Review of antibody variants against UPF0301 protein COA91_07140

The target was UPF0301 protein COA91_07140 from Alphaproteobacteria.

Target sequence: MASYKQSNKPSGIENWDDQHVSQDGSNLAGQLIIAGPSIGDRRFRGTVIYMCVHDAEQAMGIIINRPKPDLKLSTMLPHLNVNGPVTHEDTMVLYGGPVEPERGFVLHSRDYLDPDNSLPLSDTLALTTSKSVLKALTSPDAPQKAVLALGYAGWESGQLEHELQHNSWLVAPANDDIIFTGEPRHKWKQALSSLGITPEFLSASAGHA

Starting Fv, numbered sequentially along each chain: VH: QVQLQESGPGLVKPSETLSLTCTVSGFKIWLFSMHWVRQAPGKGLEWLGVISFFEENKYNTPFTSRLTISVDTSKNQFSLKLSSVTAADTAVYYCARKLGPTRYHWGQGTLVTVSS VL: EIVLTQSPDFQSVTPKEKVTITCRASQSVDDELHWYQQKPDQSPKLLIKHVTETHSGIPSRFSGSGSGTDFTLTINSLEAEDAATYYCQQYLGYRWTFGQGTKLEIK

In silico complex, binder last:
């Protein structure tokens, strides 16, 4: 039974390994995980992942900082037979991860909820996979914040916990600005900065995993 | 913890509709793709179809006119209806779902016999 | 649609011998291929995942290899309990396809 706690460490001077060890793997749903420099799977290098599901049998999250090239929400929705003015028309569709790359997920603010098909993730965020949220995106009921992702990151039983023990990920509190705003290529640094960590520190300490 | 349990009648008359339910615990069924597979006596495994949210359900080509796969998210149940059955539809029917990046979890299977 | 063709359909084998089962895809499935073992009156059990990864609890005598369109399951020293039907499965995209099966029996 692991302790669920984020370490408070001095900005920019701590060893990467010490920061990893302070994280426990018990129920990370609703939080971010940030790829460390020692992560071996190249599909996840430089990623920030919002964790949607995490229990003893499984883990699932959405990569939030990898847009699909030249695919905006407004151009995607008509291909799903969802028509009308799109509230978030300039928002890029995300590559959510390698698993089921054709499955769609909408991460959004809770001013919209489908009682039967939305998974509350936090006090402010929900995940919806039903077509109802897509229709809401073209209506006055659109959630104020929304992003659509295709595919997801998945972990089998024990896999995420093992990766955490080997310092492949840092855990950070969720931040709506990191999730919904800004350029995707800056989000990894933004997430590290929320923990008081600079990328230069990580490069200097890489190779201890 | 994760369990899939098929249920339904063991015997169905020819020309009627076969109805099966997969009851799932340990996860929300709408987060993951759910599949139906069957195996006729002495035959191999035959994929029937999948329910996918956002996109239309996908069915194996021979079944597109007879098969309906549906979900009841409030009961965490997913169902199969196969219309106009014949003796060729006698099989063990399995539900299955993806359990992580590479693993699938299969139900125990339920035998359905189509007989006059 | 991707078709998987296994070879052989059936093999009668002696314990301790090496057994090789092949699976050929009609088009590339990259490395999205599993092997299952099925004993009579049981549901299929995952044996080898992702072409080469032995599932937890599977004896080391089982191994998988291949890529793209040509895949192999190897049992290096067959034991009596390995008598079963073996299936390959591709899972590229939504659609699943299974090989027709290879039945192994003990002589």
């Amino acid at each position: 039974m692991a302790s669920y706690k984020q370490s408070n460490k001095p900005s920019g001077i701590e060893n990467w390994d010490d920061q990893h060890v302070s994280q426990d793997g018990s129920n990370l749903a609703g939080q971010l995980i940030i790829a460390g420099p020692s992560i071996g799977d190249r599909r996840f290098r430089g990623t920030v992942i919002y964790m949607c599901v995490h229990d003893a049998e499984q883990a699932m999250g959405i990569i939030i900082n990898r847009p699909k090239p030249d695919l905006k929400l407004s151009t995607m929705l008509p291909h799903l037979n969802v028509n009308g003015p799109v509230t978030h028309e300039d928002t890029m569709v995300l590559y959510g991860g390698p698993v089921e790359p054709e499955r769609g997920f909408v991460l959004h603010s809770r001013d919209y909820l489908d009682p039967d098909n939305s998974l509350p993730l936090s006090d402010t965020l929900a995940l919806t996979t039903s077509k109802s949220v897509l229709k809401a995106l073209t209506s006055p009921d659109a959630p104020q914040k929304a992003v659509l992702a295709l595919g997801y990151a998945g972990w089998e039983s024990g896999q995420l916990e093992h990766e955490l023990q080997h310092n492949s990920w840092l855990v950070a509190p969720a931040n709506d600005d990191i999730i919904f705003t800004g350029e995707p290529r800056h989000k990894w640094k933004q997430a590290l900065s929320s923990l008081g960590i600079t990328p230069e520190f990580l490069s200097a300490s890489a190779g201890h995993a | 913890q994760v369990q899939l349990q098929e249920s339904g009648p063991g015997l169905v008359k020819p020309s009627e509709t076969l109805s099966l339910t997969c009851t799932v615990s340990g996860f929300k069924i709408w987060l993951f793709s759910m599949h139906w597979v069957r195996q006729a006596p002495g035959k191999g495994l035959e994929w029937l179809g999948v329910i996918s949210f956002f996109e239309e359900n996908k069915y194996n080509t021979p079944f597109t006119s007879r098969l309906t796969i549906s979900v009841d998210t409030s009961k965490n149940q997913f169902s199969l209806k196969l219309s106009s059955v014949t003796a060729a539809d006698t099989a063990v029917y399995y539900c299955a779902r993806k359990l992580g990046p590479t693993r699938y979890h299969w139900g125990q299977g339920t035998l359905v016999t189509v007989s006059s | 649609e991707i078709v998987l063709t296994q070879s052989p359909d059936f093999q009668s084998v002696t314990p301790k011998e090496k057994v090789t089962i092949t699976c050929r895809a009609s088009q590339s499935v990259d490395d999205e291929l599993h092997w299952y073992q099925q004993k009579p009156d049981q549901s299929p059990k995952l044996l080898i995942k992702h072409v080469t990864e032995t599932h937890s609890g599977i004896p080391s005598r089982f191994s998988g290899s291949g890529s793209g369109t040509d895949f192999t399951l190897t049992i290096n020293s067959l034991e009596a309990e390995d008598a079963a039907t073996y299936y390959c499965q591709q899972y590229l995209g939504y659609r699943w396809t299974f090989g027709q099966g290879t039945k192994l029996e003990i002589k």

All structures and binding outcomes here were predicted from modeled complexes, and none was measured.

1. Heavy Phe54Tyr + Gly100His scored below the starting design, which remained the incumbent. Heavy Phe54 in CDR-H2 had occupied a largely hydrophobic pocket including target Phe105, Val106, Leu134 and Leu148, while heavy Gly100 in CDR-H3 had only grazed target Trp155 and Glu156. The variant could not be placed reliably, so a buried hydroxyl and a crowded histidine were only possible explanations.

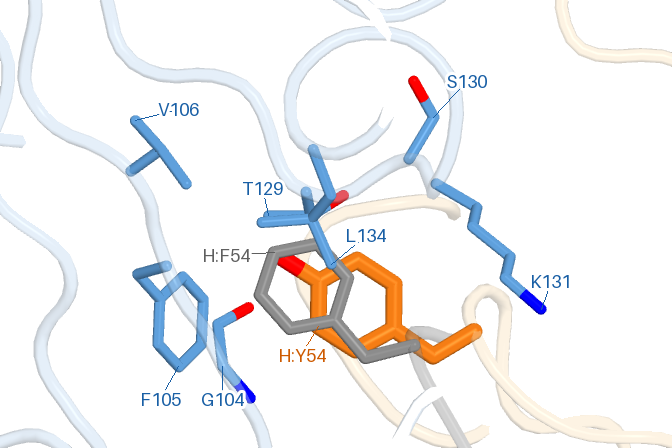
Heavy Phe54Tyr is shown with the old side chain gray, the new one orange, and target residues including Phe105, Val106 and Leu134 blue. Throughout, dashed lines are the polar contacts of just the one model drawn; the text follows the consensus of the predictions, so the two can differ.

2. Heavy Phe27Tyr came out ahead in the prediction and became the incumbent. This CDR-H1 phenylalanine had merely brushed target Gln58, whereas tyrosine lay against target Asp55 and hydrogen-bonded to it. Pairing a hydroxyl with an acidic residue plausibly helped. Elsewhere, heavy Arg103 gained a salt bridge to target Glu156, and heavy Lys98 lost contact with target Val99.

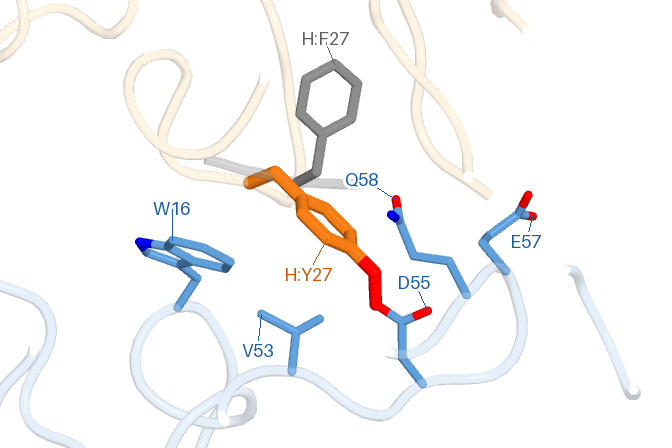
Heavy Phe27Tyr is shown with target Asp55, Glu57 and Gln58.

3. Heavy Phe32Tyr + Gly100Pro was expected to enhance affinity and was carried forward. Heavy Tyr32 in CDR-H1 preserved the ring's packing against target Gln58, Met60 and Tyr152 and added a hydrogen bond to that glutamine. Heavy Pro100 replaced glycine's glancing contacts with packing against target Tyr152, and may have stiffened CDR-H3. Either mutation could have outweighed the packing lost between heavy Arg103 and target Glu156.

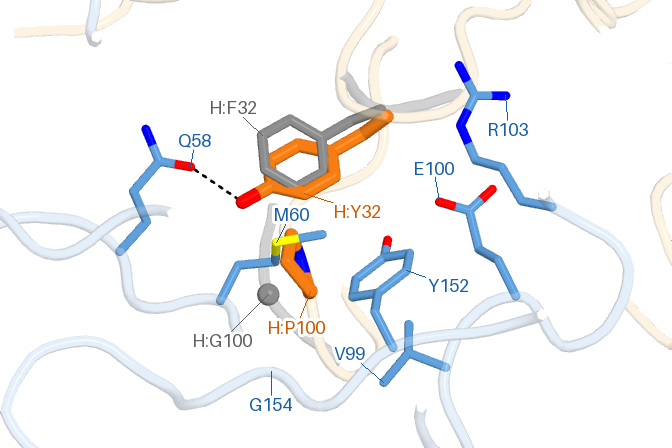
Heavy Phe32Tyr + Gly100Pro is shown with target Gln58, Met60 and Tyr152.

4. Heavy Tyr27Phe + light Tyr94Phe was inferior to the incumbent by the score. Light Tyr94 in CDR-L3 had rested against target Glu100 and Glu102 and hydrogen-bonded to the backbone of target Arg103. Phenylalanine kept the packing without the bond. Heavy Tyr27 by now only skimmed target Gln58, and its replacement made no stable contact. The lost bond was a plausible cost, but both hydroxyls were removed together.

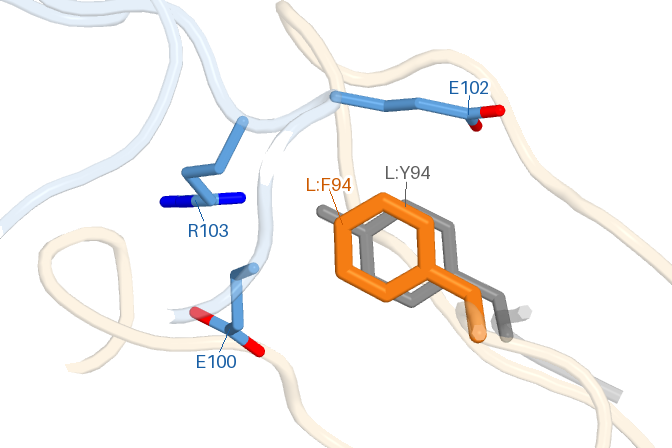
Light Tyr94Phe is shown with target Glu100, Glu102 and Arg103.

5. With heavy Ser33Tyr + Pro100Tyr, the design fell far behind in the prediction. Heavy Ser33 in CDR-H1 had hydrogen-bonded to target Glu100 through both backbone and side chain, and heavy Pro100 had leaned on target Tyr152. No dependable binding arrangement emerged, perhaps because one or both sites lacked room for a large ring.

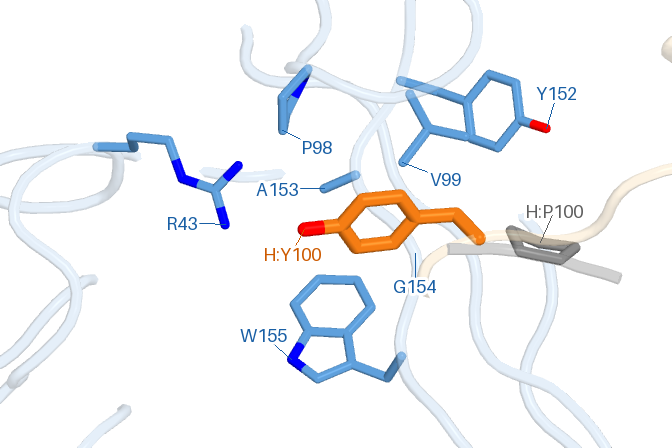
Heavy Pro100Tyr, laid onto the earlier design's pose, is shown with target Val99, Tyr152 and Trp155.

6. Heavy Ser33Val + Phe53Leu scored far below the incumbent. Valine removed the hydroxyl that had bonded to target Glu100, while leucine replaced a CDR-H2 ring that had lain against target Arg103. Either loss might have mattered, and the modeled complex was too uncertain to show new contacts.

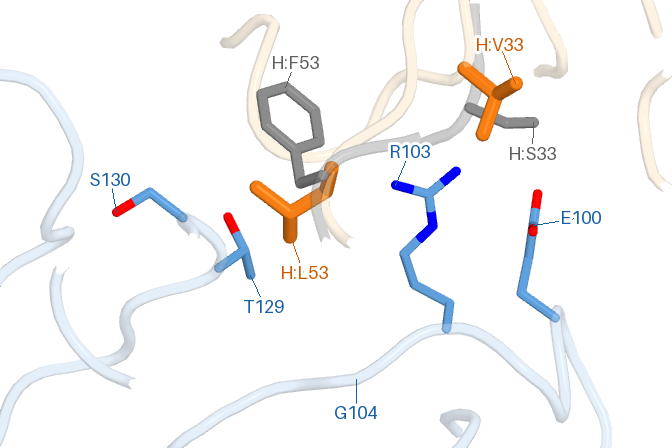
Heavy Ser33Val + Phe53Leu is shown with target Glu100, Arg103 and Gly104.

7. Heavy Pro100Tyr alone was expected to reduce affinity greatly. The compact proline beside target Tyr152 gave way to a bulky aromatic side chain, and the antibody could no longer be positioned with confidence. Crowding or lost loop rigidity was a reasonable inference. This mutation could therefore have accounted for variant 5, leaving the effect of heavy Ser33Tyr unresolved.

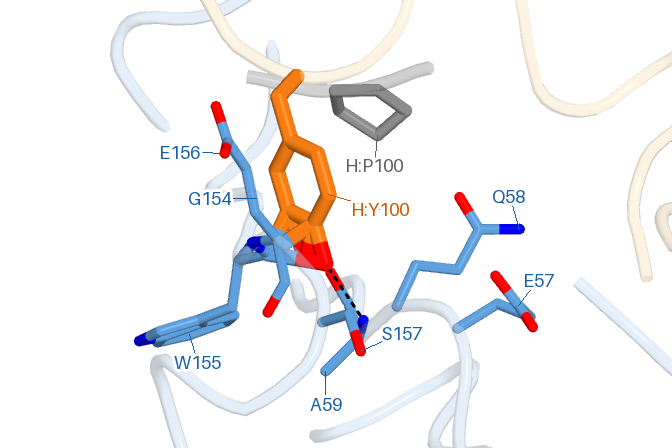
Heavy Pro100Tyr is shown with target Gln58, Gly154, Trp155 and Glu156.

8. Heavy Trp30Thr came out behind in the prediction. The CDR-H1 tryptophan had spread across target Asn117, Ser118, Leu119 and Thr129. Threonine retained the backbone hydrogen bond to target Arg103 and added one to target Thr129, but the packing vanished, as did a bond from heavy Thr73 in the framework to target Asn117. Backbone bonding apparently could not replace the broad indole surface.

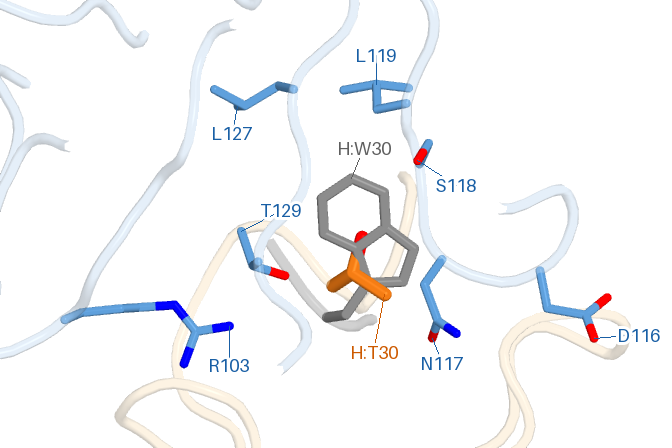
Heavy Trp30Thr is shown with target Arg103, Asn117, Leu119 and Thr129.

9. Heavy Lys28Tyr + Phe53Ser was superior by the score and became the incumbent. In CDR-H1, a lysine without lasting contacts became a ring resting on target Leu119 and Pro120, both nonpolar. Heavy Ser53 traded aromatic packing against target Arg103 for a hydrogen bond to the backbone of target Gly104. The smaller residue may have let CDR-H2 settle closer, since heavy Ile51 and Phe54 gained backbone bonds to target Arg103 and Thr129, respectively. Heavy Leu31 also reached target Phe105. Neither mutation was tried alone.

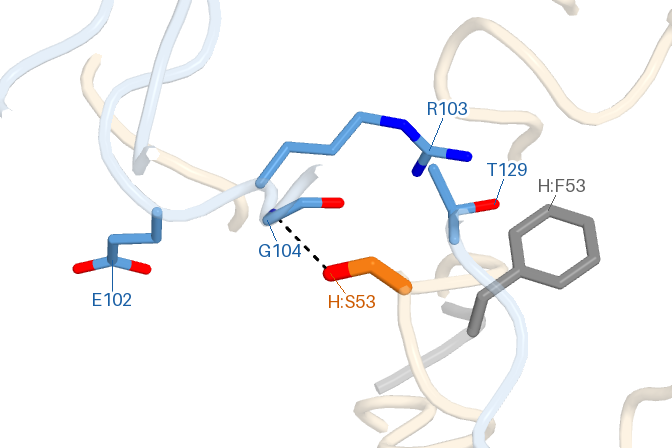
Heavy Phe53Ser is shown with target Arg103, Gly104 and Thr129.

10. Heavy Ser52Ile + Phe54Ala was far inferior by the score. Heavy Ser52 in CDR-H2 had scarcely met target Arg103, but heavy Phe54 had reached into the pocket around target Val106, Leu134 and Leu148. Alanine probably left that pocket unfilled, and isoleucine may have crowded the loop, although no trustworthy complex was available to check either idea.

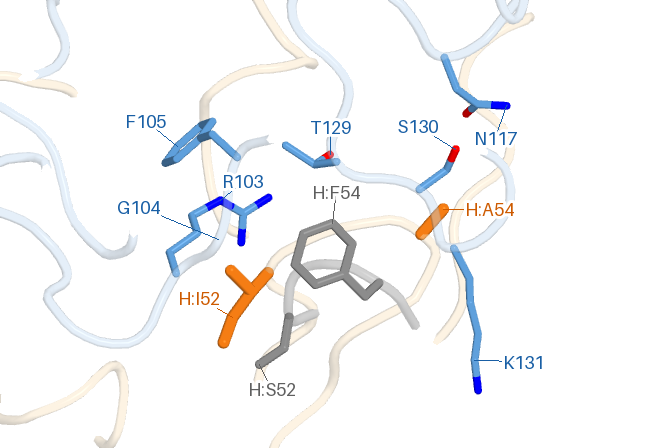
Heavy Ser52Ile + Phe54Ala, laid onto the earlier design's pose, is shown with target Arg103, Gly104 and Thr129.

11. For heavy Leu31Ala + Phe54Glu, a large reduction in affinity was expected. Alanine shortened the CDR-H1 side chain that had contacted target Phe105, and glutamate put a charge where a ring had met hydrophobic residues. Burying a carboxylate is generally costly, but the variant's placement was uncertain and the two effects could not be separated.

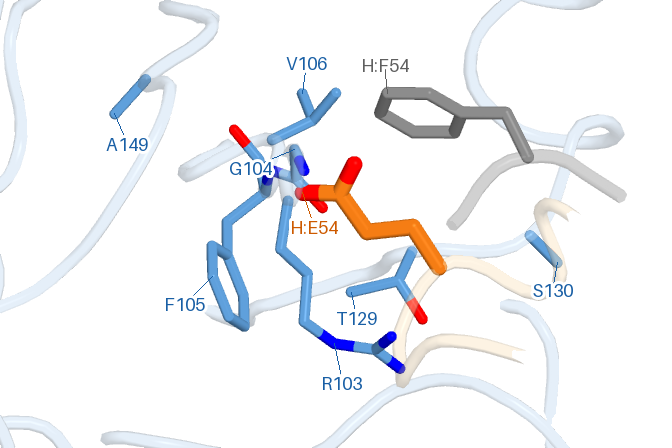
Heavy Phe54Glu, laid onto the earlier design's pose, is shown with target Phe105, Val106 and Thr129.

12. Heavy Ser33Val + Glu56Leu came out far behind in the prediction. Heavy Val33 touched target Arg103 but lost both hydrogen bonds to target Glu100. In CDR-H2, heavy Glu56 had packed against target Leu80 and formed a salt bridge with target Lys131, whereas leucine kept only a faint contact with the former. Heavy Trp30 also lost some packing. Both variants carrying heavy Val33 fell sharply, which implicated the loss of serine without isolating it.

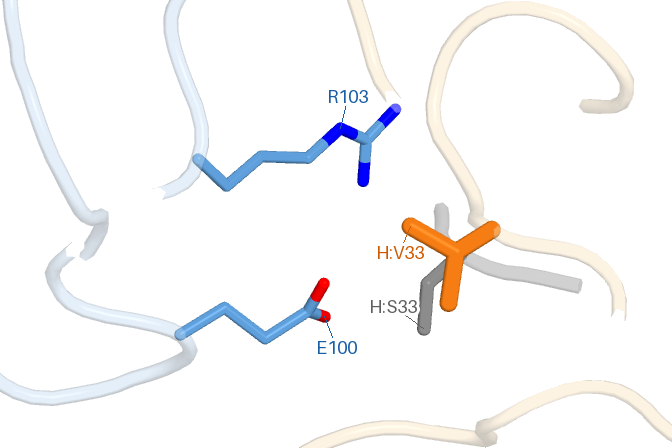
Heavy Ser33Val is shown with target Glu100 and Arg103.

13. Heavy Trp30Gly + Pro101Ser scored below the incumbent. Heavy Gly30, like threonine earlier, offered only backbone bonds to target Arg103 and Thr129. In CDR-H3, heavy Ser101 hydrogen-bonded to target Glu156 but surrendered proline's packing along target Gly154, Trp155 and Glu156. New polar contacts again seemed insufficient to repay the lost surface.

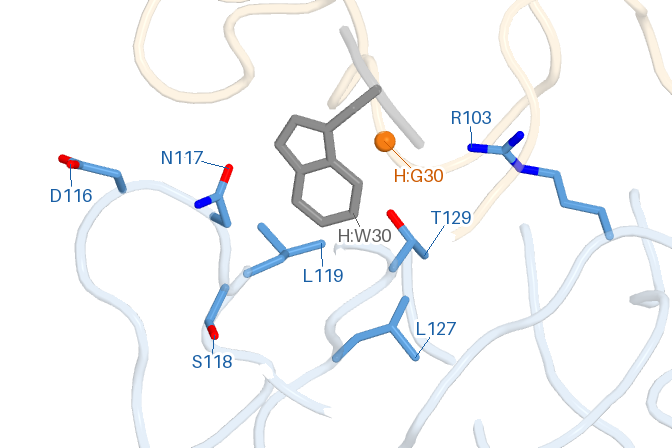
Heavy Trp30Gly is shown with target Arg103, Asn117, Leu119 and Thr129.

14. Heavy Glu56Ile + light Tyr94Val was expected to reduce affinity. Heavy Ile56 maintained contact with target Leu80 but could not form the salt bridge to target Lys131. Light Val94 hardly reached target Glu102, where tyrosine had packed. Either change may have contributed, as may the lost backbone bond from heavy Ile51 to target Arg103.

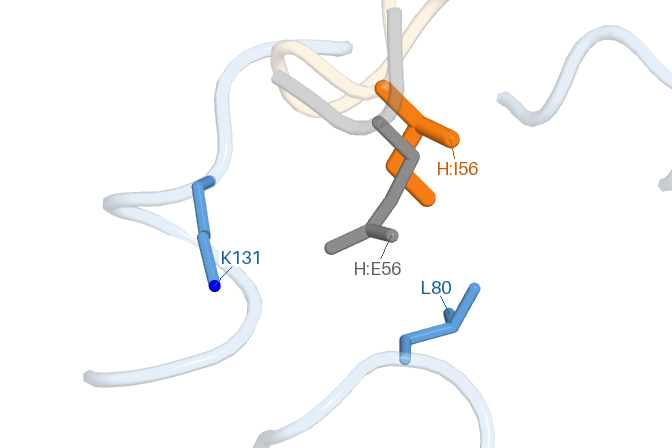
Heavy Glu56Ile is shown with target Leu80 and Lys131.

The best design was variant 9, carrying heavy Phe27Tyr + Lys28Tyr + Phe32Tyr + Phe53Ser + Gly100Pro. It scored far above the start, and its interface was predicted with confidence.

Final sequence: VH: QVQLQESGPGLVKPSETLSLTCTVSGYYIWLYSMHWVRQAPGKGLEWLGVISSFEENKYNTPFTSRLTISVDTSKNQFSLKLSSVTAADTAVYYCARKLPPTRYHWGQGTLVTVSS VL: EIVLTQSPDFQSVTPKEKVTITCRASQSVDDELHWYQQKPDQSPKLLIKHVTETHSGIPSRFSGSGSGTDFTLTINSLEAEDAATYYCQQYLGYRWTFGQGTKLEIK

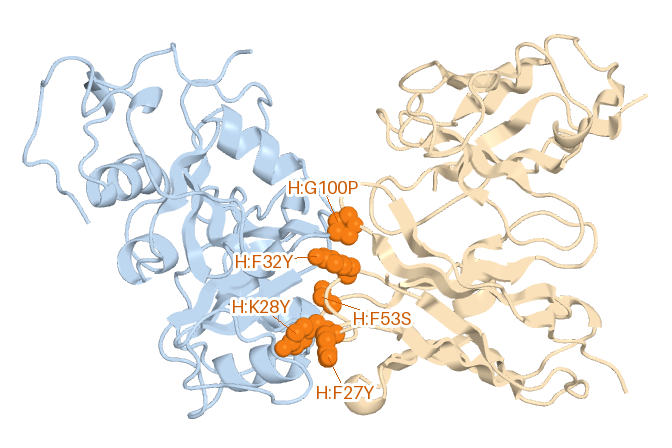
The whole final complex is shown with the target pale blue, the binder pale orange, and side chains differing from the start as orange spheres.

The predictions favored an interface carried mainly by the heavy chain, with aromatic rings at three sites: heavy Phe54 among target Val106, Leu134 and Leu148, heavy Trp30 across target Asn117 to Leu119, and heavy Tyr28 on target Leu119 and Pro120. Compact prolines at heavy 100 and 101 suited the surface from target Tyr152 to Glu156.

The preferred designs also paired small hydroxyl residues, heavy Ser33 and Ser53, with target Glu100 and Gly104, and acidic heavy Glu56 with target Lys131. They placed heavy Tyr32 at target Gln58 and light Tyr94 at target Glu102. Tyrosine was favored at heavy 27 too, although its hydrogen bond did not persist.

The predictions argued most directly against tyrosine's bulk at heavy 100 and against shrinking heavy Trp30. On the weaker evidence of paired mutations, they also discouraged replacing heavy Phe54, heavy Ser33 or light Tyr94, and removing the charge at heavy 56.